The target is the copper homeostasis periplasmic binding protein CopC from Phenylobacterium sp.: MSPKLAAVLLTLAASSLGGAAQAHAYLESAAPAVDGMSAPPAEIRITFSEEIVTKFSGLTLKNGAGKKVAVGKPKAGADKSVLIVPVKAKLAPGPYDVEWFCVSADTHRMKGHYRFTVR

The starting design is a 94-residue minibinder: NKYIRRILILITLFQIIKQSFEIYKDYAELYKLYEENAERHEKVQEIPNDEEIEEKPKEEQKKVDEKIERKQAEIQRKELILLINIHIFIILLA

In silico complex, binder last:
Amino acid sequence: MSPKLAAVLLTLAASSLGGAAQAHAYLESAAPAVDGMSAPPAEIRITFSEEIVTKFSGLTLKNGAGKKVAVGKPKAGADKSVLIVPVKAKLAPGPYDVEWFCVSADTHRMKGHYRFTVR
Amino acid sequence: NKYIRRILILITLFQIIKQSFEIYKDYAELYKLYEENAERHEKVQEIPNDEEIEEKPKEEQKKVDEKIERKQAEIQRKELILLINIHIFIILLA
């Protein structure tokens, strides 16, 4: 095998590794569902597209008036891609905003926001 | 020229090593910012709604977010430069 061909193959292999490192966590699903209606939940669950670091992740819950709702400390699910946050208050009917942040296992911090409605 | 090529190989290798160490230190700083953000988020959650009329906690969160975003951008840029240097090093060896 010629040295020039070996150099090309090593360059292509290195480029492939760099491309794979670009994956970021994004919100895959939530319970209560994004833009959905539900009974008052006891917890908020967010499933991300990849594993997260729970201790660097969290969320804030606000009611329709923009006021914070008491939530507990974030917990990891059995699946390391799941963030679980207990809701300490009984949620009145109405809209709720979730402002979340997470740190993926690949070291990237992501932020997002979504809404759900309690019936 | 063989002597020029050998000198460039050594320079590029040194730059790869130096930059790898700088990236390692940058990740250590990023994780400290993540820890700071998590501690700050916990404290802000404990502040009653009545006491949020001041904009100070919101302004401090913005500063932490900006630090994290800048550090992430720095690391990403340095990783790209490192990848380029690795490619140059491999080409010089050929």
């Amino acid at each position: 095998m010629s040295p020039k061909l070996a150099a090309v193959l090593l360059t292509l292999a290195a480029s492939s590794l760099g491309g794979a490192a670009q994956a970021h966590a994004y919100l895959e699903s939530a319970a209560p569902a994004v833009d959905g209606m539900s009974a008052p939940p006891a917890e908020i669950r967010i499933t991300f597209s990849e594993e997260i670091v729970t201790k660097f992740s969290g969320l804030t819950l606000k009611n329709g008036a923009g006021k914070k709702v008491a939530v507990g400390k974030p917990k990891a699910g059995a699946d390391k891609s799941v963030l679980i946050v207990p809701v300490k208050a009984k949620l009145a009917p109405g809209p709720y905003d979730v402002e979340w942040f997470c740190v993926s296992a690949d070291t990237h911090r992501m932020k997002g926001h979504y809404r759900f409605t309690v019936r | 020229n063989k002597y020029i090529r050998r000198i460039l190989i050594l320079i590029t290798l040194f730059q790869i090593i130096k930059q790898s160490f700088e990236i390692y230190k940058d990740y250590a700083e990023l994780y400290k910012l993540y820890e700071e953000n998590a501690e700050r988020h916990e404290k802000v959650q404990e502040i009653p709604n009545d006491e949020e009329i001041e904009e100070k906690p919101k302004e401090e969160q913005k500063k932490v977010d900006e630090k994290i975003e800048r550090k992430q951008a720095e690391i990403q840029r340095k990783e790209l430069i490192l990848l380029i240097n690795i490619h140059i090093f491999i080409i010089l060896l050929a």

The site includes target strand residues L59, F101, V103, T107, H108, R109 and K111, loops carrying F56 and K68, and helical residues from A7 to A21. The binder meets it with two helices and the loop between them. All structures and outcomes here come from computing and judging a predicted interface, with nothing measured. Each step mutates the current lead, initially the starting design, and its mutations carry forward only if the prediction improves.

Does the binder attach better after Q72K/L83F? No, it is predicted to attach far less well. In binder helix 2, L83 rests against target A14, whereas the larger F83 lies against L12 and S15. Binder Q72 grazes target T107, H108 and R109, but K72 finds no lasting partner. Either the ring's bulk or a positive charge near R109 could be responsible.

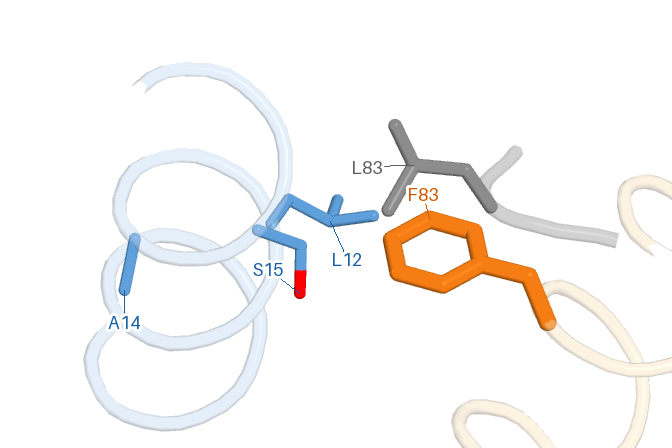
L83F beside target L12, A14 and S15, with the old side chain gray, the new one orange and target residues blue. The close-ups each come from a single predicted structure, whose polar contacts are dashed; the text goes by what most predictions agree on, which may be fewer bonds.

Weaker or stronger: the binder with Y34F/H41Y? Weaker, by prediction. In helix 1, F34 keeps the packing against target F56, V103, T107 and R109, but has no hydroxyl to hydrogen bond with the T107 and R109 backbone. Binder Y41 reaches target G58 and P74 while giving up histidine's bond to T60, and the binder shifts. The two effects cannot be separated here.

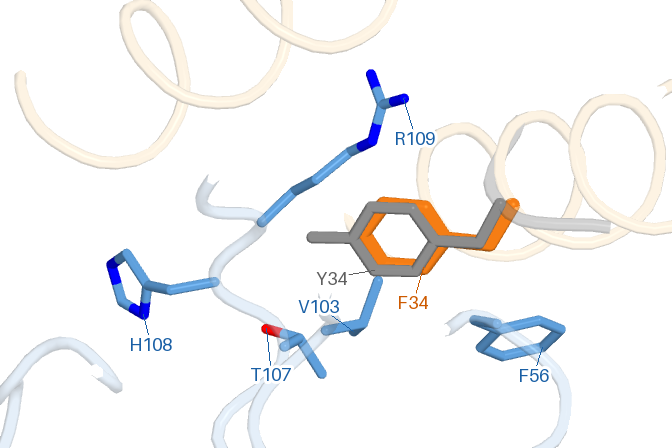
Y34F among target F56, V103, T107 and R109.

Would Y34A/E35K/N37Q be a gain or a loss for binding? A large predicted loss, with no reliable placement of the binder. Alanine removes the helix 1 ring that lies against target F56 and V103, while binder E35 and N37 only brush the target to begin with. The missing ring is therefore the likeliest cause, though it is not tested alone.

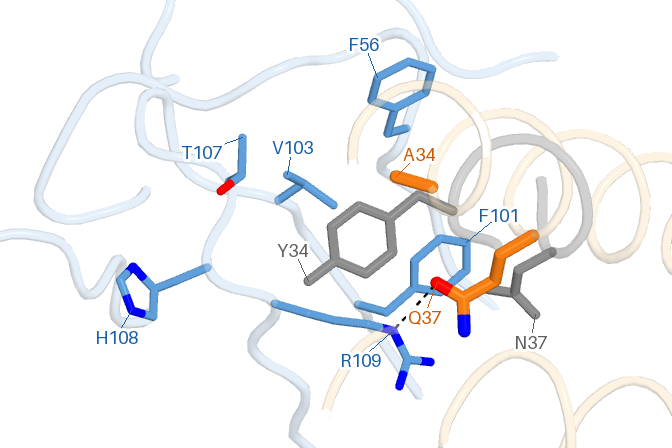
Y34A/N37Q near target F56, F101, V103 and R109.

If D65T/E69K/Q72L were adopted, would it be worth keeping? No, predicted binding declines sharply, and the complex becomes uncertain. In helix 2, D65 forms salt bridges with target R109 and K111, with binder E69 and Q72 close by. Removing both acids and adding a lysine plausibly spoils the charge match with this positive patch.

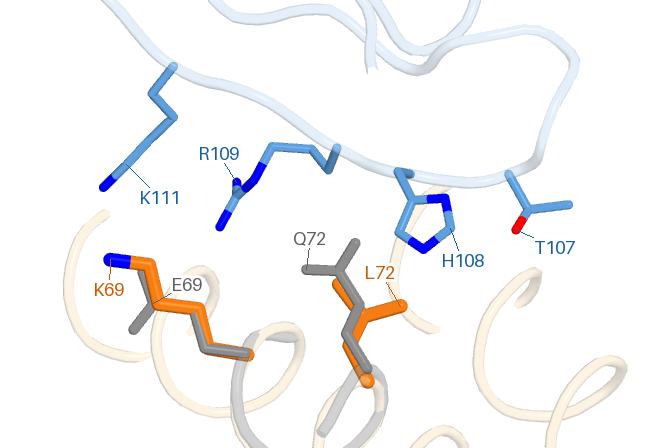
E69K/Q72L overlaid on the earlier pose, beside target H108, R109 and K111.

After Y27L/Q72E, does the binder hold the target better? No, it is expected to hold about as before. In helix 1, the smaller L27 loses most of tyrosine's contact with target T107. In helix 2, E72 settles against target H108 and hydrogen bonds to the R109 backbone. These changes may offset each other.

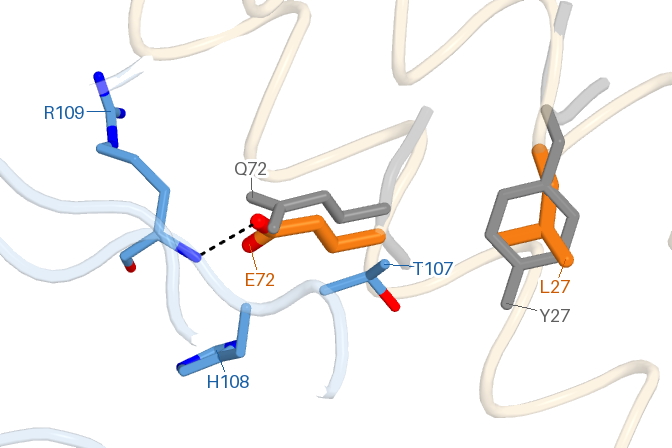
Y27L/Q72E with target T107, H108 and R109.

Is binding weaker or stronger with Y34F/Q45N? Weaker, as modelled. Binder F34 again keeps its packing without its hydrogen bonds. Further along helix 1, the shorter N45 retains the bond to the target L59 backbone and adds contact with V71. However, binder H41 loses its bonds to target L59 and T60, and binder V44 its bond to target K68, so the cost may be spread along the helix.

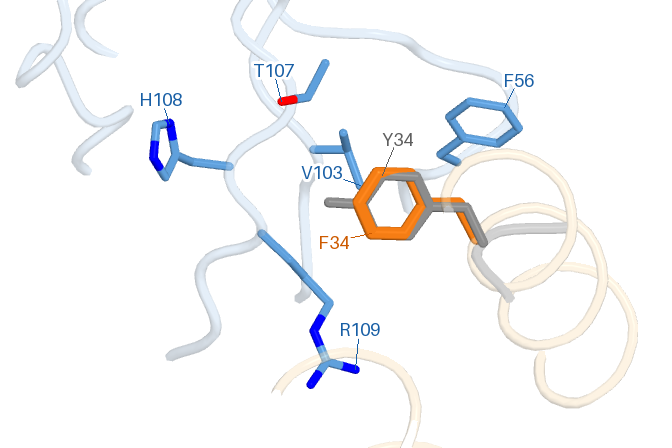
Y34F facing target F56, V103, T107 and R109.

Is Y34L/E69D a gain or a loss? A predicted loss. Binder L34 still meets target F56, V103 and R109, but lets go of T107 and cannot make tyrosine's hydrogen bonds. Binder H41 and Q45 lose bonds too. A new salt bridge from D69 in helix 2 to target R109 apparently does not compensate.

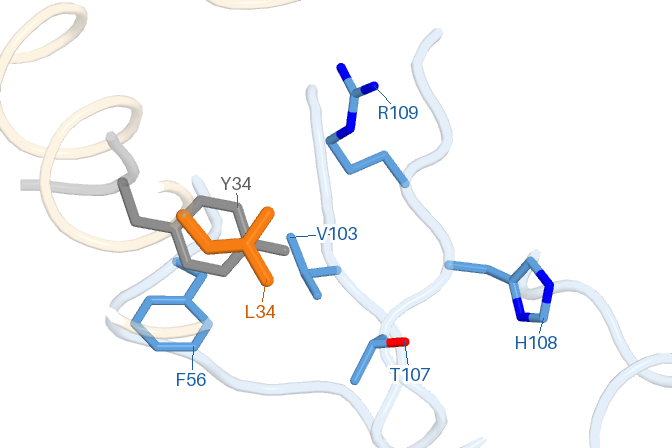
Y34L beside target F56, V103, T107 and R109.

Would I68L/E69M be worth keeping? No, computed binding declines. Isoleucine and leucine at this helix 2 position both lean on target R109. Binder E69 sits at the edge of target R109 and K111, whereas neutral M69 makes no consistent contact. Losing a loose electrostatic attraction may matter, as may the loss of binder I47's backbone bond to target K68.

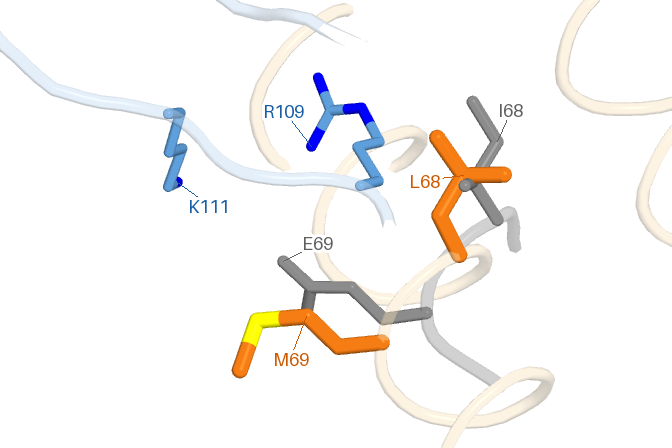
I68L/E69M next to target R109 and K111.

Does I68T/L83E help the binder attach? No, it is predicted to attach much less well. In helix 2, the small, polar T68 no longer supports target R109, and E83 trades leucine's packing against target A14 for a glancing contact with S15. The binder also shifts. Losing nonpolar surface at either position could explain the decline.

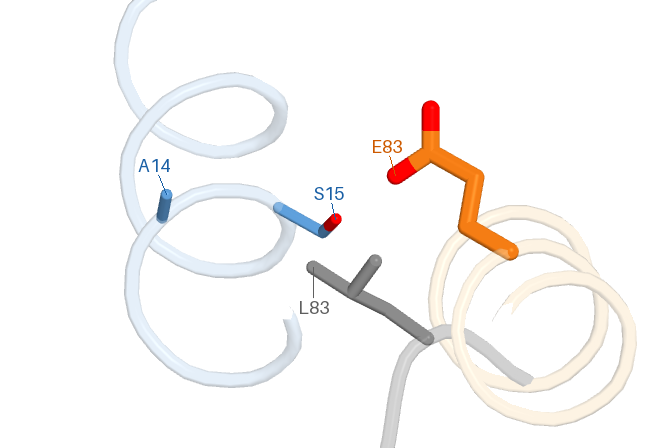
L83E near target A14 and S15.

Weaker or stronger: the binder with L30G/A38L/I90M? Much weaker in the prediction, which yields no dependable arrangement. Beforehand, binder L30 skims target T107, binder A38 skims target K55 and F56, and binder I90 in helix 2 sits against target A7 and L10. Glycine may destabilize helix 1, leucine may crowd its site, or methionine may fit poorly, but no trustworthy contacts distinguish these possibilities.

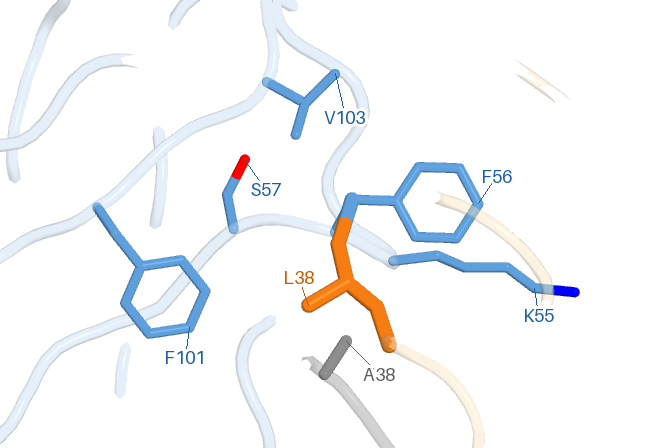
A38L among target K55, F56, F101 and V103.

Would A38V/Q72T bring a gain or a loss? A predicted gain, and this design becomes the current lead. Where alanine hardly reaches the target, V38 in helix 1 nestles against target F56 and F101, plausibly filling space beside their rings. Binder T72 only grazes target H108, but nearby binder Q76 now hydrogen bonds to it. Binder Q45 switches its bond from the backbone of target L59 to that of V69, and binder H41 loses its hydrogen bonds. Neither mutation can take sole credit.

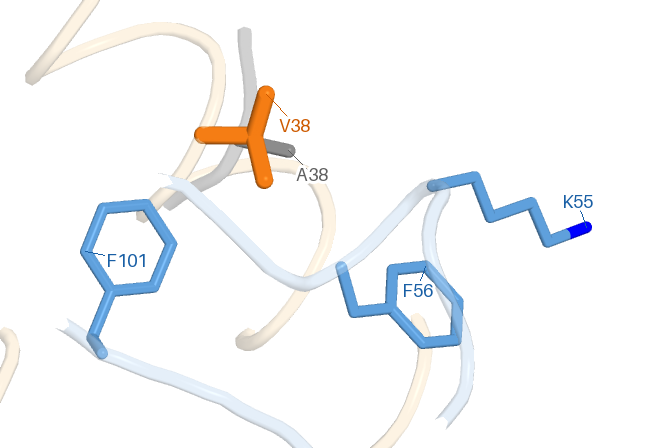
A38V with target K55, F56 and F101.

If Y34T/Q45D were adopted, would it be worth retaining? No, expected binding falls steeply, and the binder has no clear seat. Threonine cannot span target F56, V103 and R109 as the Y34 ring does. Aspartate cannot donate a hydrogen bond, so it probably forfeits binder Q45's link to the target V69 backbone. Either helix 1 change could contribute.

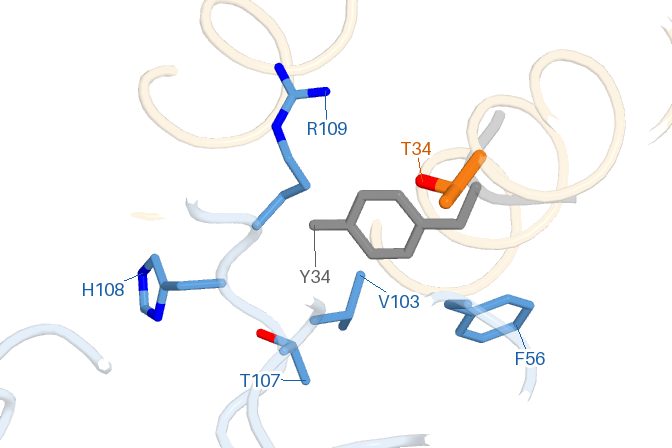
Y34T overlaid on the earlier pose, near target F56, V103, T107 and R109.

Does the binder attach better with H41Y/N49E? No, less well, by prediction. Binder H41 touches target F101, while Y41 also reaches G58, L59 and P74 as the binder shifts. In the binder's loop, N49 contacts target K67 and bonds to the K68 backbone, but E49 only brushes K68 and A70. Binder E52 also loses its salt bridge to K68. A loosened loop may outweigh the broader packing.

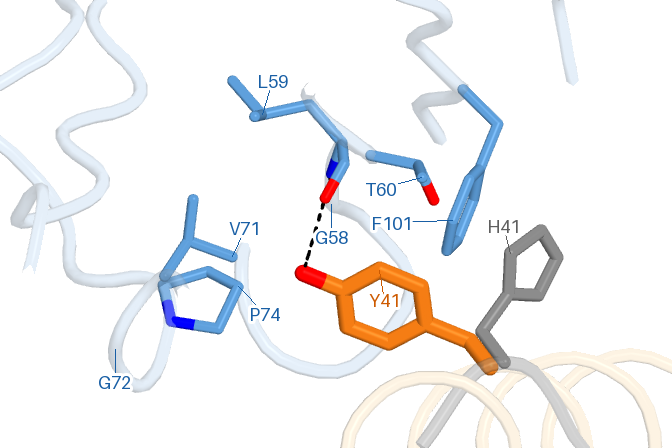
H41Y beside target G58, L59, P74 and F101.

Is the binder weaker or stronger with Y27Q/P48W? Far weaker, as computed, with no convincing bound position. Glutamine removes the helix 1 ring resting on target T107, and tryptophan replaces a loop proline that scarcely meets target K68. Since the step containing Y27L changes little, disruption of the loop is a reasonable suspect, although glutamine may be less acceptable than leucine.

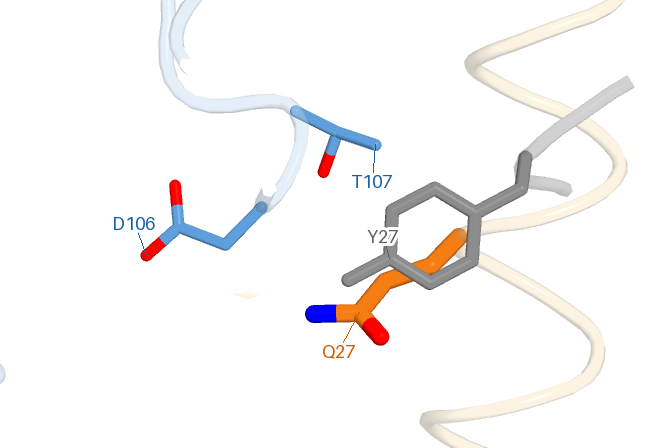
Y27Q next to target D106 and T107.

Would Y34F/Q76D/E79K be a gain or a loss? A predicted gain, and all three mutations join the current lead. Binder F34 loses the hydrogen bond to target T107 but packs against it, along with F56, V103 and R109. In helix 2, D76 keeps glutamine's bond to target H108, and K79 grazes target L17 where glutamate has no regular partner. Binder T72 now presses on H108, and binder H41 regains its bond to the target L59 backbone. Y34F also appears in two losing steps, so its companions or the changed background probably matter.

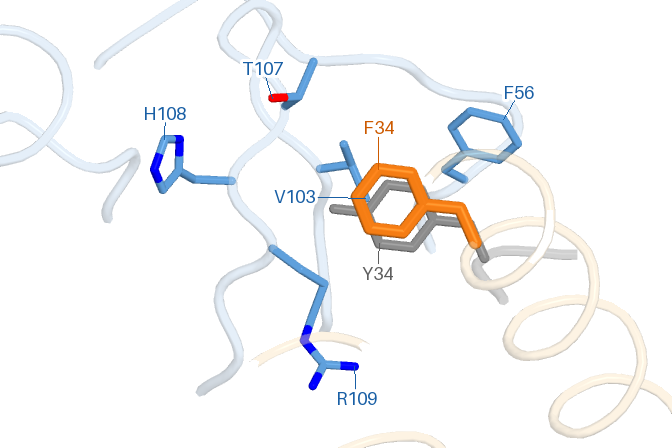
Y34F surrounded by target F56, V103, T107 and R109.

Is H41Y/I47T/D76N worth adopting? No, modelled binding declines. Binder Y41 adds packing against target G58 and L59, and loop residue T47 preserves the backbone bond to target K68. Binder N76, however, loses aspartate's bond to target H108, and binder T72 slips off that histidine too. This loosening may be the cause, though every step containing H41Y fares worse.

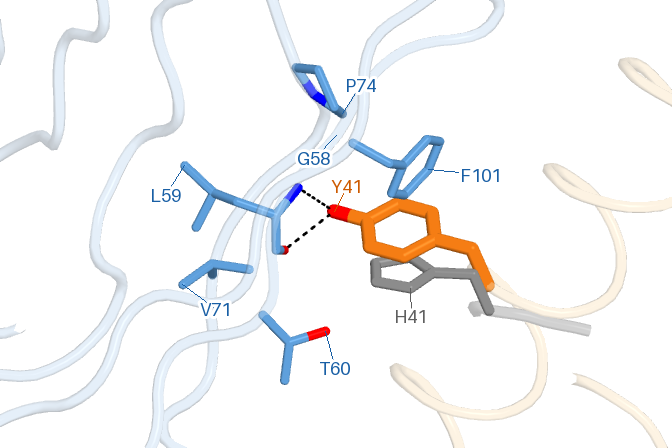
H41Y near target G58, L59, T60 and F101.

After L30M/N37A/I47L, does the binder attach better? No, predicted attachment is about as before, so the current lead stays. In helix 1, position 30 only skims target T107 with either side chain, and position 37 remains marginal near target R109. The loop bonds to target K68 through the backbone at position 47, which may explain why leucine is tolerated.

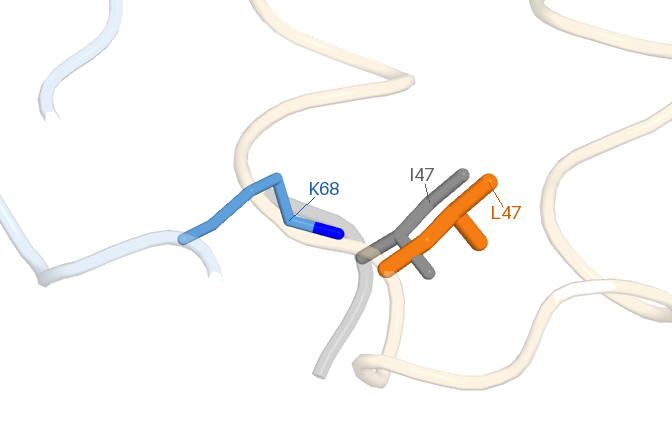
I47L beside target K68.

The best design overall carries A38V/Q72T and Y34F/Q76D/E79K, and is predicted to bind better than the start, with a confidently modelled interface: NKYIRRILILITLFQIIKQSFEIYKDYAELYKLFEENVERHEKVQEIPNDEEIEEKPKEEQKKVDEKIERKTAEIDRKKLILLINIHIFIILLA

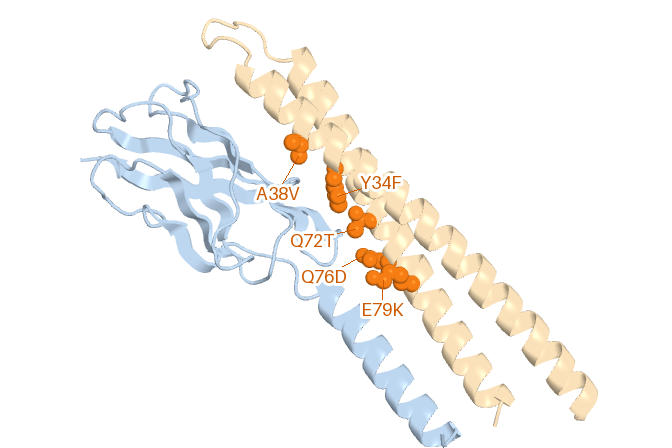
The final complex, with the target pale blue, the binder pale orange and side chains that differ from the start as orange spheres.

Against this target, the predictions favor an aromatic ring at binder position 34, covering target F56, V103, T107 and R109, with the hydroxyl dispensable in at least one setting. Nearby, they favor a compact nonpolar valine at 38 against target F56, and histidine at 41 beside target L59 and F101. The binder holds target K68 through its backbone at 44 and 47 and through asparagine at 49.

In helix 2, they favor an acid at 65 facing target R109 and K111, threonine at 72 and aspartate at 76 around target H108, and aliphatic side chains at 68, 83 and 90. They discourage nonaromatic residues at 34, tyrosine at 41, tryptophan at 48, added positive charge near target R109, and an aromatic or acidic residue at 83. Because every step combines mutations, each of these preferences remains an inference.